User: The target is the disulphide bond corrector protein DsbC from Chitinophaga.

Target sequence: MKKISFTLMLLLTGLFTAFGHTATPAPQPIQWRYSAQKTGNGEAILRITATLADGWHLFALNNPANSPVRMAFTFLPDPDYRMEGNVSQPEPITRFEKLFGADISYFENEVVFQQKVRLTGKTATVKGNIEFTVCGPRQCLPPETIAFSIFIK

Starting binder: EPILDEGDDPELAREFRAMMRLINALRDAAAALESPEDRERLRRFARDLWGAFMRYVARRRDQQ

Backbone model:
Amino acid sequence: MKKISFTLMLLLTGLFTAFGHTATPAPQPIQWRYSAQKTGNGEAILRITATLADGWHLFALNNPANSPVRMAFTFLPDPDYRMEGNVSQPEPITRFEKLFGADISYFENEVVFQQKVRLTGKTATVKGNIEFTVCGPRQCLPPETIAFSIFIK
Amino acid sequence: EPILDEGDDPELAREFRAMMRLINALRDAAAALESPEDRERLRRFARDLWGAFMRYVARRRDQQ
């Protein structure tokens, strides 16, 4: 047992590499995309788009704060911009869900969140985080926080 | 149609809601920590705990 051969170590390394490469581009149930558009008079709109795999649900912003599901945007302060108002969302699907014991609001397929910003100059980089939860028919993924950086040119 | 197909298993639904509350409490505790490293460590623990629970849920459903 002390003599794990160099060949066995190479095979294990090769197996991990092959397994890692095979599993690395696994389909994800949600993908995020970002864009920005200047709207004149020193204002811009951020668009934060989520695309969901079939059967997957993204929880909406309007669930109560004590809800077991979380969805929130945080924008880092910066002198180059100010947030105007809150993040807007389209009308979500709302349904009583036995698993949650409550009415739950969520999105399917695709959703675009929008945030107005006021710029102090010509360009800005808006950084922030998204806290979100997604569920499919057989599992919910753990709540996740991701960072974003959106350049406004 | 349903967000998660739990079947008709009221005990599992109760366990699920209790676990969701626990995970949220861990995430709230993490947000209160001053150290970024400690925040991420506690968030990772919550993520791993959720993963273990979801494996239990999958096993429970496959045995019904």
């Amino acid at each position: 047992m002390k003599k794990i051969s160099f060949t066995l170590m190479l095979l294990l390394t090769g197996l991990f590499t092959a397994f890692g490469h095979t599993a690395t581009p696994a389909p994800q149930p949600i993908q995020w995309r970002y864009s920005a558009q200047k709207t004149g008079n020193g204002e811009a709109i951020l668009r934060i788009t989520a695309t969901l795999a079939d059967g997957w649900h993204l929880f909406a912003l309007n669930n109560p704060a004590n809800s077991p599901v979380r969805m929130a945007f945080t924008f880092l302060p910066d002198p180059d911009y100010r947030m105007e108002g809150n993040v807007s969302q389209p009308e979500p699907i709302t349904r009583f869900e036995k698993l949650f014991g409550a009415d739950i609001s969520y999105f399917e397929n695709e959703v675009v969140f929008q945030q107005k910003v006021r710029l102090t100059g010509k360009t800005a980089t808006v950084k922030g985080n998204i806290e979100f939860t997604v569920c499919g028919p057989r599992q919910c993924l753990p709540p996740e926080t991701i960072a974003f950086s959106i350049f406004i040119k | 149609e349903p967000i998660l197909d739990e079947g008709d298993d009221p005990e599992l639904a109760r366990e699920f809601r209790a676990m969701m509350r626990l995970i949220n409490a861990l995430r709230d505790a993490a947000a209160a920590l001053e150290s970024p490293e400690d925040r991420e460590r506690l968030r990772r623990f919550a993520r791993d705990l959720w993963g273990a629970f979801m494996r239990y849920v999958a096993r429970r459903r496959d045995q019904q």

Expert: All structures and binding outcomes here are predicted from models of the complex, not measured.

User: What does F16->H do to binding?

Expert: It greatly weakens predicted binding. The binder's F16, in helix 1, rests against the target's L99, F100 and C140. The mutant cannot be placed reliably, but a polar ring probably suits this greasy patch poorly.

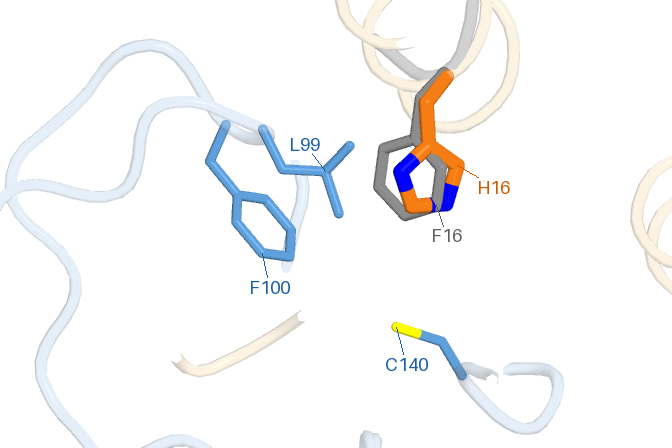
F16->H overlaid on the parent's pose near L99, F100 and C140, with the old side chain gray, the new one orange and target residues blue. Each close-up shows one of several predicted models, with close polar atoms joined by dashes; the text goes by what most predictions agree on, which may be fewer bonds.

User: Is R17->F expected to increase affinity?

Expert: No, a decrease is expected. R17, in helix 1, hydrogen-bonds to the backbone of the target's K98 and L99 and leans on its F100. Phenylalanine touches F100 and P68, but its ring cannot make those bonds, which likely explains the loss.

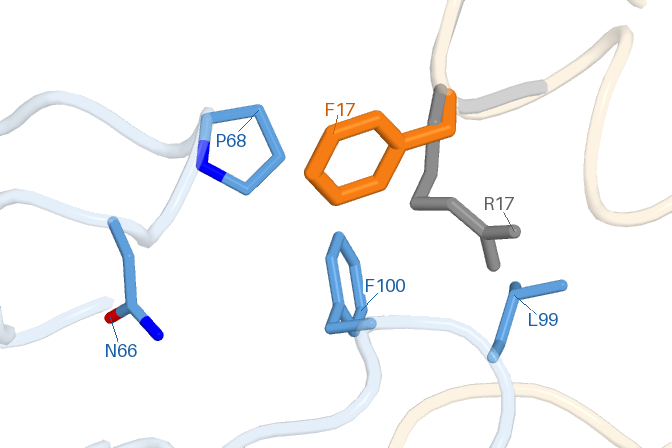
R17->F beside target N66, P68, L99 and F100.

User: Does D62->Q reduce binding?

Expert: Yes, a reduction is predicted. D62, in helix 2, forms a salt bridge with the target's R138. Neutral glutamine finds no lasting contact, suggesting that the charge matters.

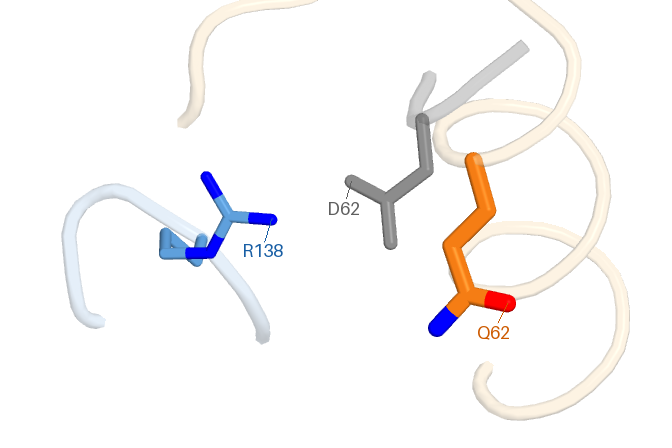
D62->Q near target R138.

User: Tell me what I3->F/F16->M does to affinity.

Expert: It lowers predicted affinity. I3, in the binder's opening loop, nestles among the target's F59, F100, I104, Y106 and C135, and its backbone bonds to E97. Both edits alter hydrophobic contacts, but with no dependable pose, this mutant cannot show which is responsible.

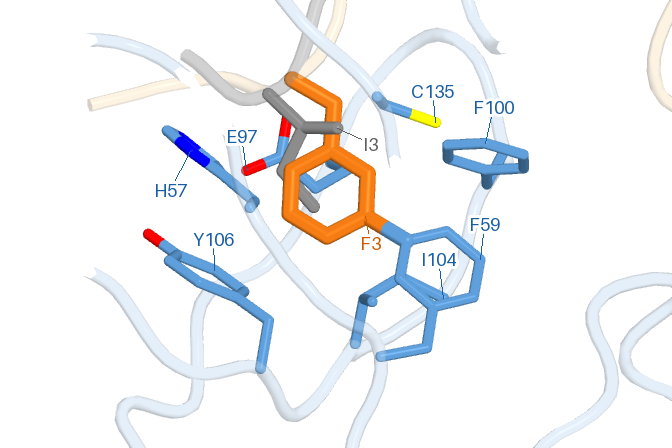
I3->F among target F59, F100, I104 and Y106.

User: If I order E1->V/R27->K, should it bind better or worse than the parent sequence?

Expert: Neither, it is predicted to be about the same. At the binder's tip, V1 only grazes the target's R95 and Y106, losing E1's backbone bond to R95. In helix 1, K27 keeps the salt bridge to the target's E131 but gives up arginine's hydrogen bonds to P143 and T145. The parent sequence stays.

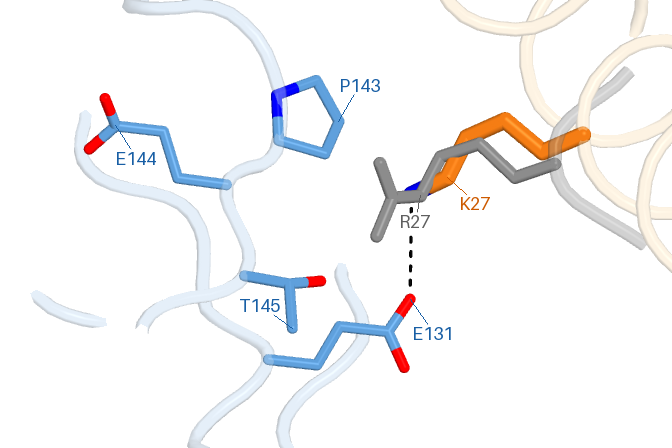
R27->K with target E131, P143 and T145.

User: What does M20->I do to binding?

Expert: It weakens predicted binding. M20, in helix 1, lies against the target's P68 and V69. The mutant's pose is uncertain, but shorter, branched isoleucine may fit this loop less well than flexible methionine.

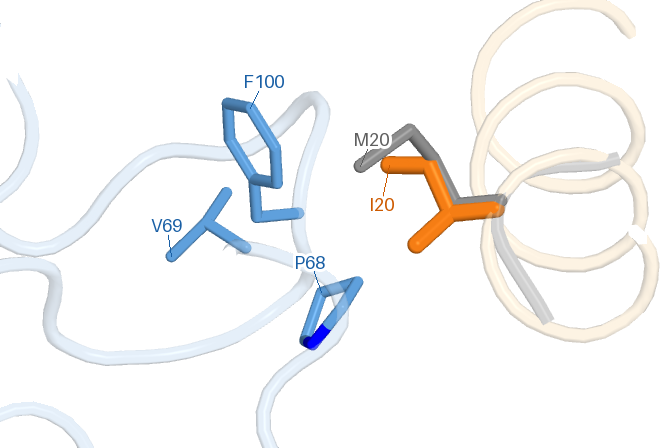
M20->I overlaid on the parent's pose near target P68, V69 and F100.

User: Is F16->M alone expected to increase affinity?

Expert: No, a decrease is expected. Methionine keeps the contact with the target's L99 but loses F100 and C140. Being hydrophobic is apparently not enough here.

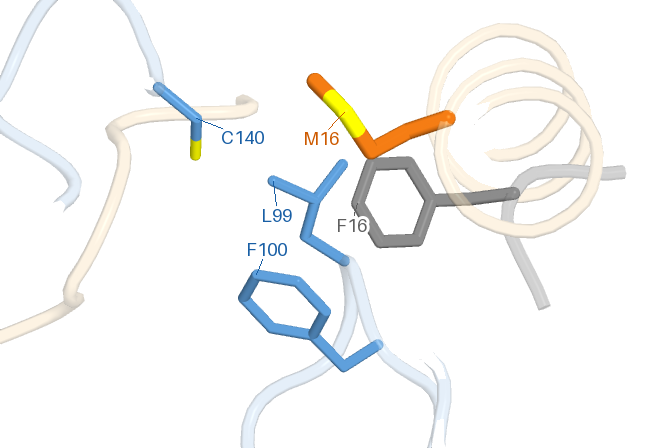
F16->M with target L99, F100 and C140.

User: Does F16->W reduce binding?

Expert: Yes, the models predict it does. Tryptophan reaches the target's L99 and C140 but not F100, which the binder's I3 also loses. The larger ring probably disturbs a space that phenylalanine fills well.

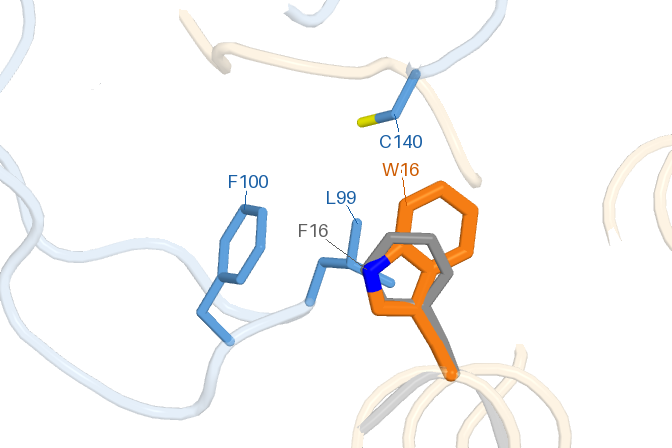
F16->W with target L99, F100 and C140.

User: Tell me what R27->L does to affinity.

Expert: It leaves predicted affinity about unchanged, and the parent sequence stands. Leucine still rests on the target's P143, without the E131 salt bridge or the hydrogen bonds. Those polar contacts seem to add little overall, perhaps because water competes for them.

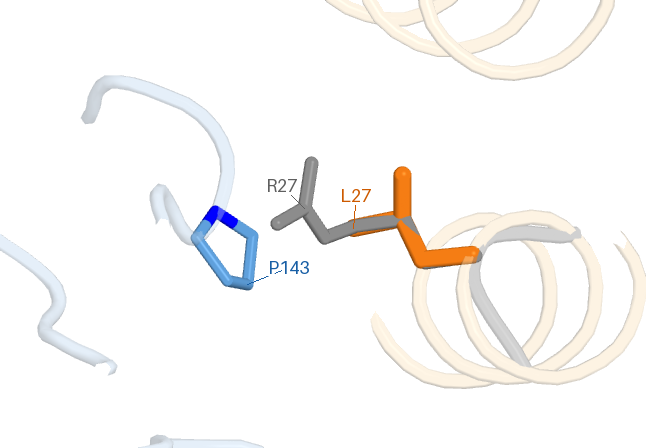
R27->L beside target P143.

User: Should G51->R bind better or worse than the parent sequence?

Expert: Better, binding is predicted to improve. G51, in helix 2, has no lasting contact, whereas arginine lies against the target's P142. Its long side chain plausibly covers the proline ring, and replacing glycine may also steady the helix. This mutant becomes the parent sequence.

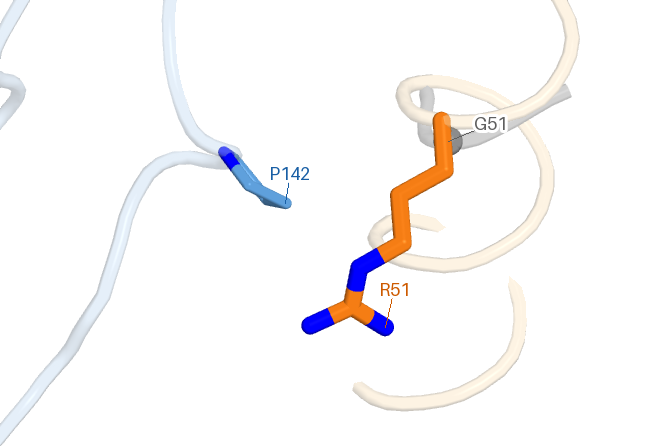
G51->R beside target P142.

User: What does I23->Y do to binding?

Expert: It weakens predicted binding. I23, in helix 1, touches the target's P143. Tyrosine adds contact with P142 and a hydrogen bond to the P143 backbone, but the binder's R51 loses P142. The bulky ring may crowd its neighbours.

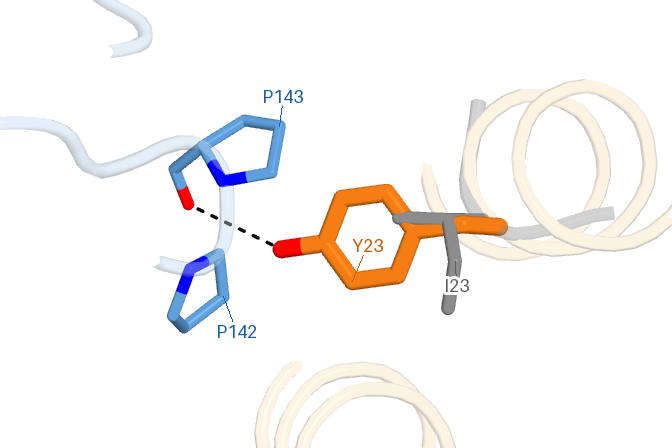
I23->Y with target P142 and P143.

User: Is F16->L/I23->Y expected to increase affinity?

Expert: No, a decrease is expected. L16 holds the target's L99 but loses F100, while Y23 again sits on P142 and P143. Since I23->Y is unfavorable alone, leucine's share is unclear.

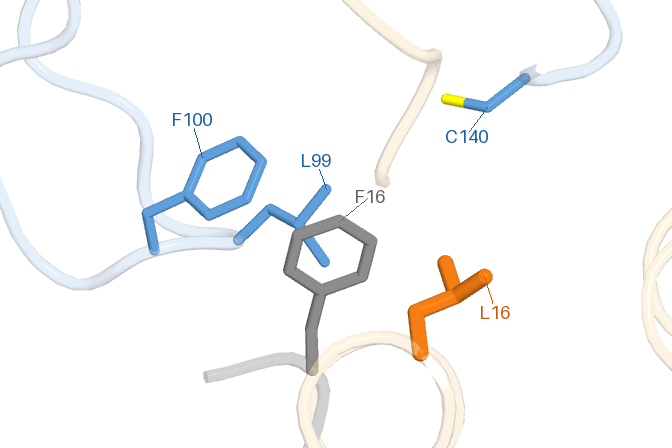
F16->L with target L99, F100 and C140.

User: Does A13->L reduce binding?

Expert: Yes, a reduction is predicted. A13, in helix 1, touches the target's L99, and leucine reaches K98 as well. No contact is lost, so the contacts do not explain the drop.

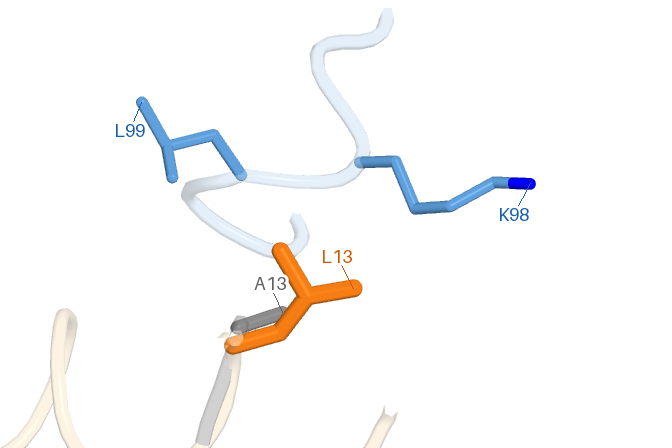
A13->L beside target K98 and L99.

User: Tell me what I23->Y/N24->R does to affinity.

Expert: It lowers predicted affinity. N24, in helix 1, hydrogen-bonds to the backbone of the target's P68 and touches R70. Arginine merely brushes the target's A65, N66 and S67, and the binder's D28 loses its salt bridge to R70. Y23 sits as before and could account for the decline itself.

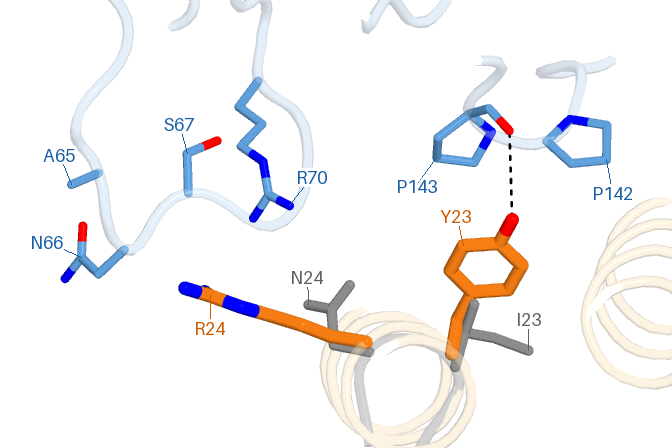
I23->Y/N24->R near target A65, N66, S67, R70, P142 and P143.

User: Would N24->R/D38->E bind better or worse than the parent sequence?

Expert: Neither, the prediction is about the same. R24 trades the P68 hydrogen bond for a salt bridge with the target's E131, but lies close to the positively charged R70. Position 38, in helix 2, has no steady contact with either side chain. Neither edit is kept.

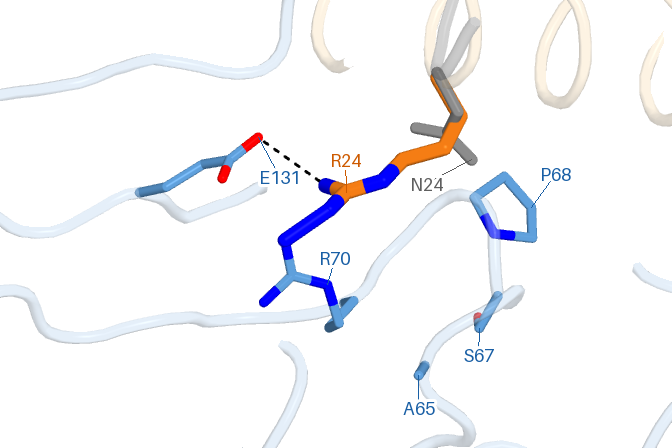
N24->R with target P68, R70 and E131.

User: What does N24->R do to binding by itself?

Expert: Nothing notable, predicted binding holds steady and the parent sequence stays. Arginine lies against the target's R70, this time without the E131 bridge. Packing may offset the repulsion, and asparagine's bond to P68 appears dispensable.

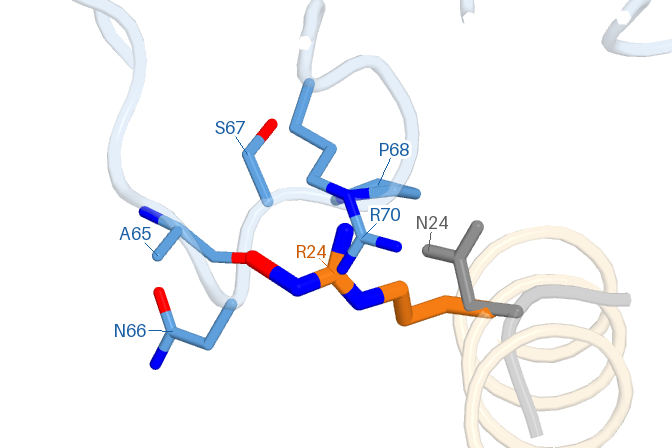
N24->R near target S67, P68 and R70.

User: Is E1->K/N24->Y expected to increase affinity?

Expert: Yes, a large increase is expected. Y24 spreads across the target's V69, R70 and P143 and hydrogen-bonds to T133, so both its ring and its hydroxyl find partners. K1 bonds to the target's R95 through its backbone, where the parent's E1 makes only glancing contact. Tyrosine looks the likelier cause, but neither edit is tested alone. Both enter the parent sequence.

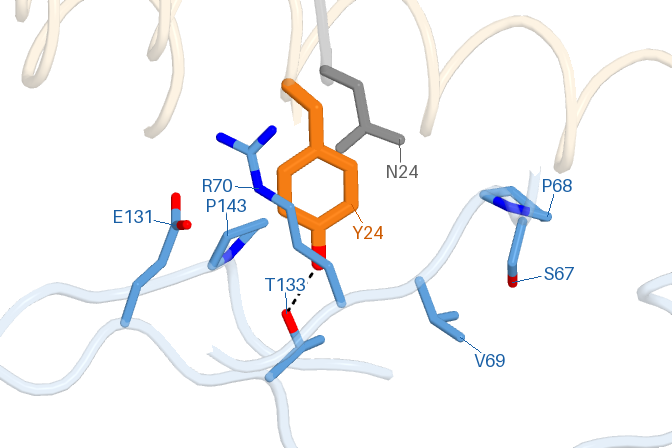
N24->Y with target V69, R70, T133 and P143.

User: Does A13->H reduce binding?

Expert: No, predicted binding holds, and alanine stays. Histidine touches the target's K98 and L99, just as leucine does, so size or contacts alone cannot explain why the two fare differently.

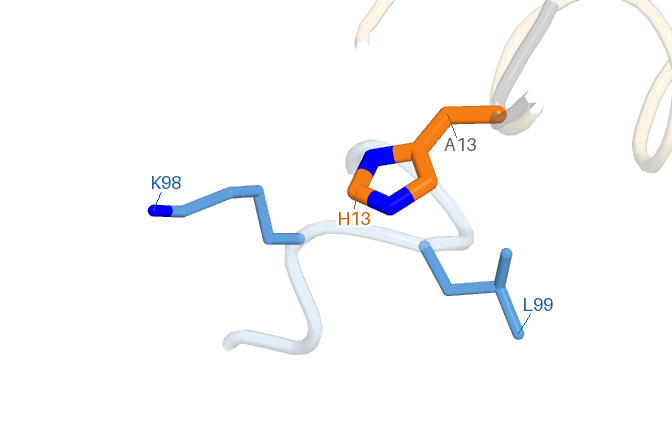
A13->H beside target K98 and L99.

User: Tell me what I23->Y does to affinity with Y24 present.

Expert: It lowers predicted affinity. Y23 again covers the target's P142 and P143 and bonds to the P143 backbone, but the binder's Y24 loses V69 and its hydrogen bond to T133. Once more, the ring seems to gain contacts at a neighbour's expense.

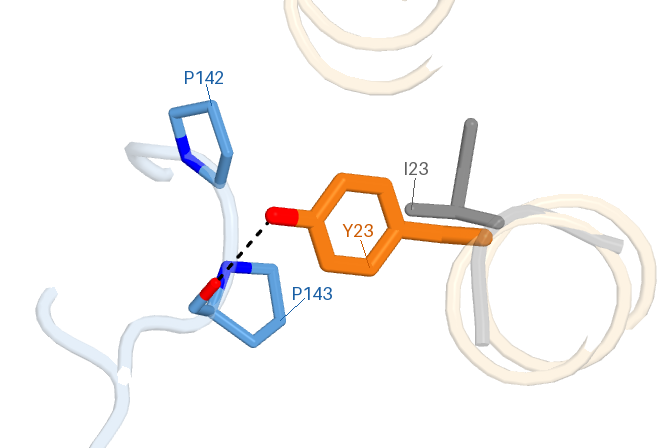
I23->Y with target P142 and P143, the parent overlaid on the mutant's pose.

User: Which design is best overall, and what does this target want?

Expert: The best carries E1->K/N24->Y/G51->R. It is predicted to bind far better than the starting binder, with a confidently modelled interface.

Final sequence: KPILDEGDDPELAREFRAMMRLIYALRDAAAALESPEDRERLRRFARDLWRAFMRYVARRRDQQ

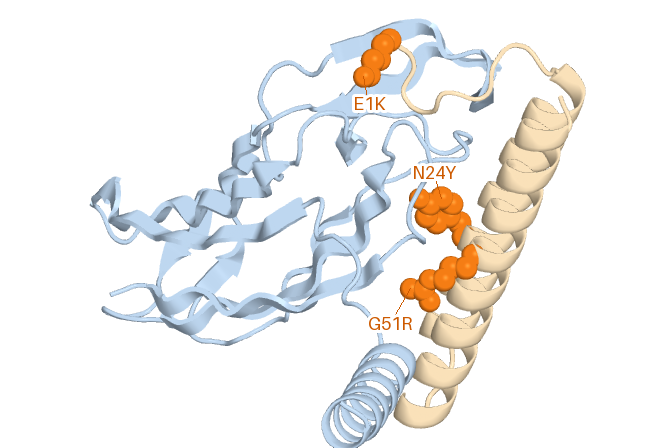
The final complex, with the target pale blue, the binder pale orange and the changed side chains as orange spheres.

The predictions favor a close hydrophobic fit around the target's L99 and F100. That means phenylalanine at binder position 16, flexible methionine at 20, and arginine at 17 to bond to the target's backbone. I3 sits in a hydrophobic cluster and W50 covers the target's C140 and P142, though neither is tested alone.

They also favor tyrosine at 24, reaching the target's V69, R70, T133 and P143, in company with K1, and arginine at 51 against P142. Aspartate is preferred to glutamine at 62, although its salt bridge to the target's R138 is absent from the final model. Position 27 is tolerant, accepting lysine or leucine.

The predictions argue against replacing F16, especially with histidine, and against phenylalanine at 17, isoleucine at 20, leucine at 13 and tyrosine at 23. Those last two touch more of the target yet are predicted to bind less well, so extra contact is no guarantee of a better design.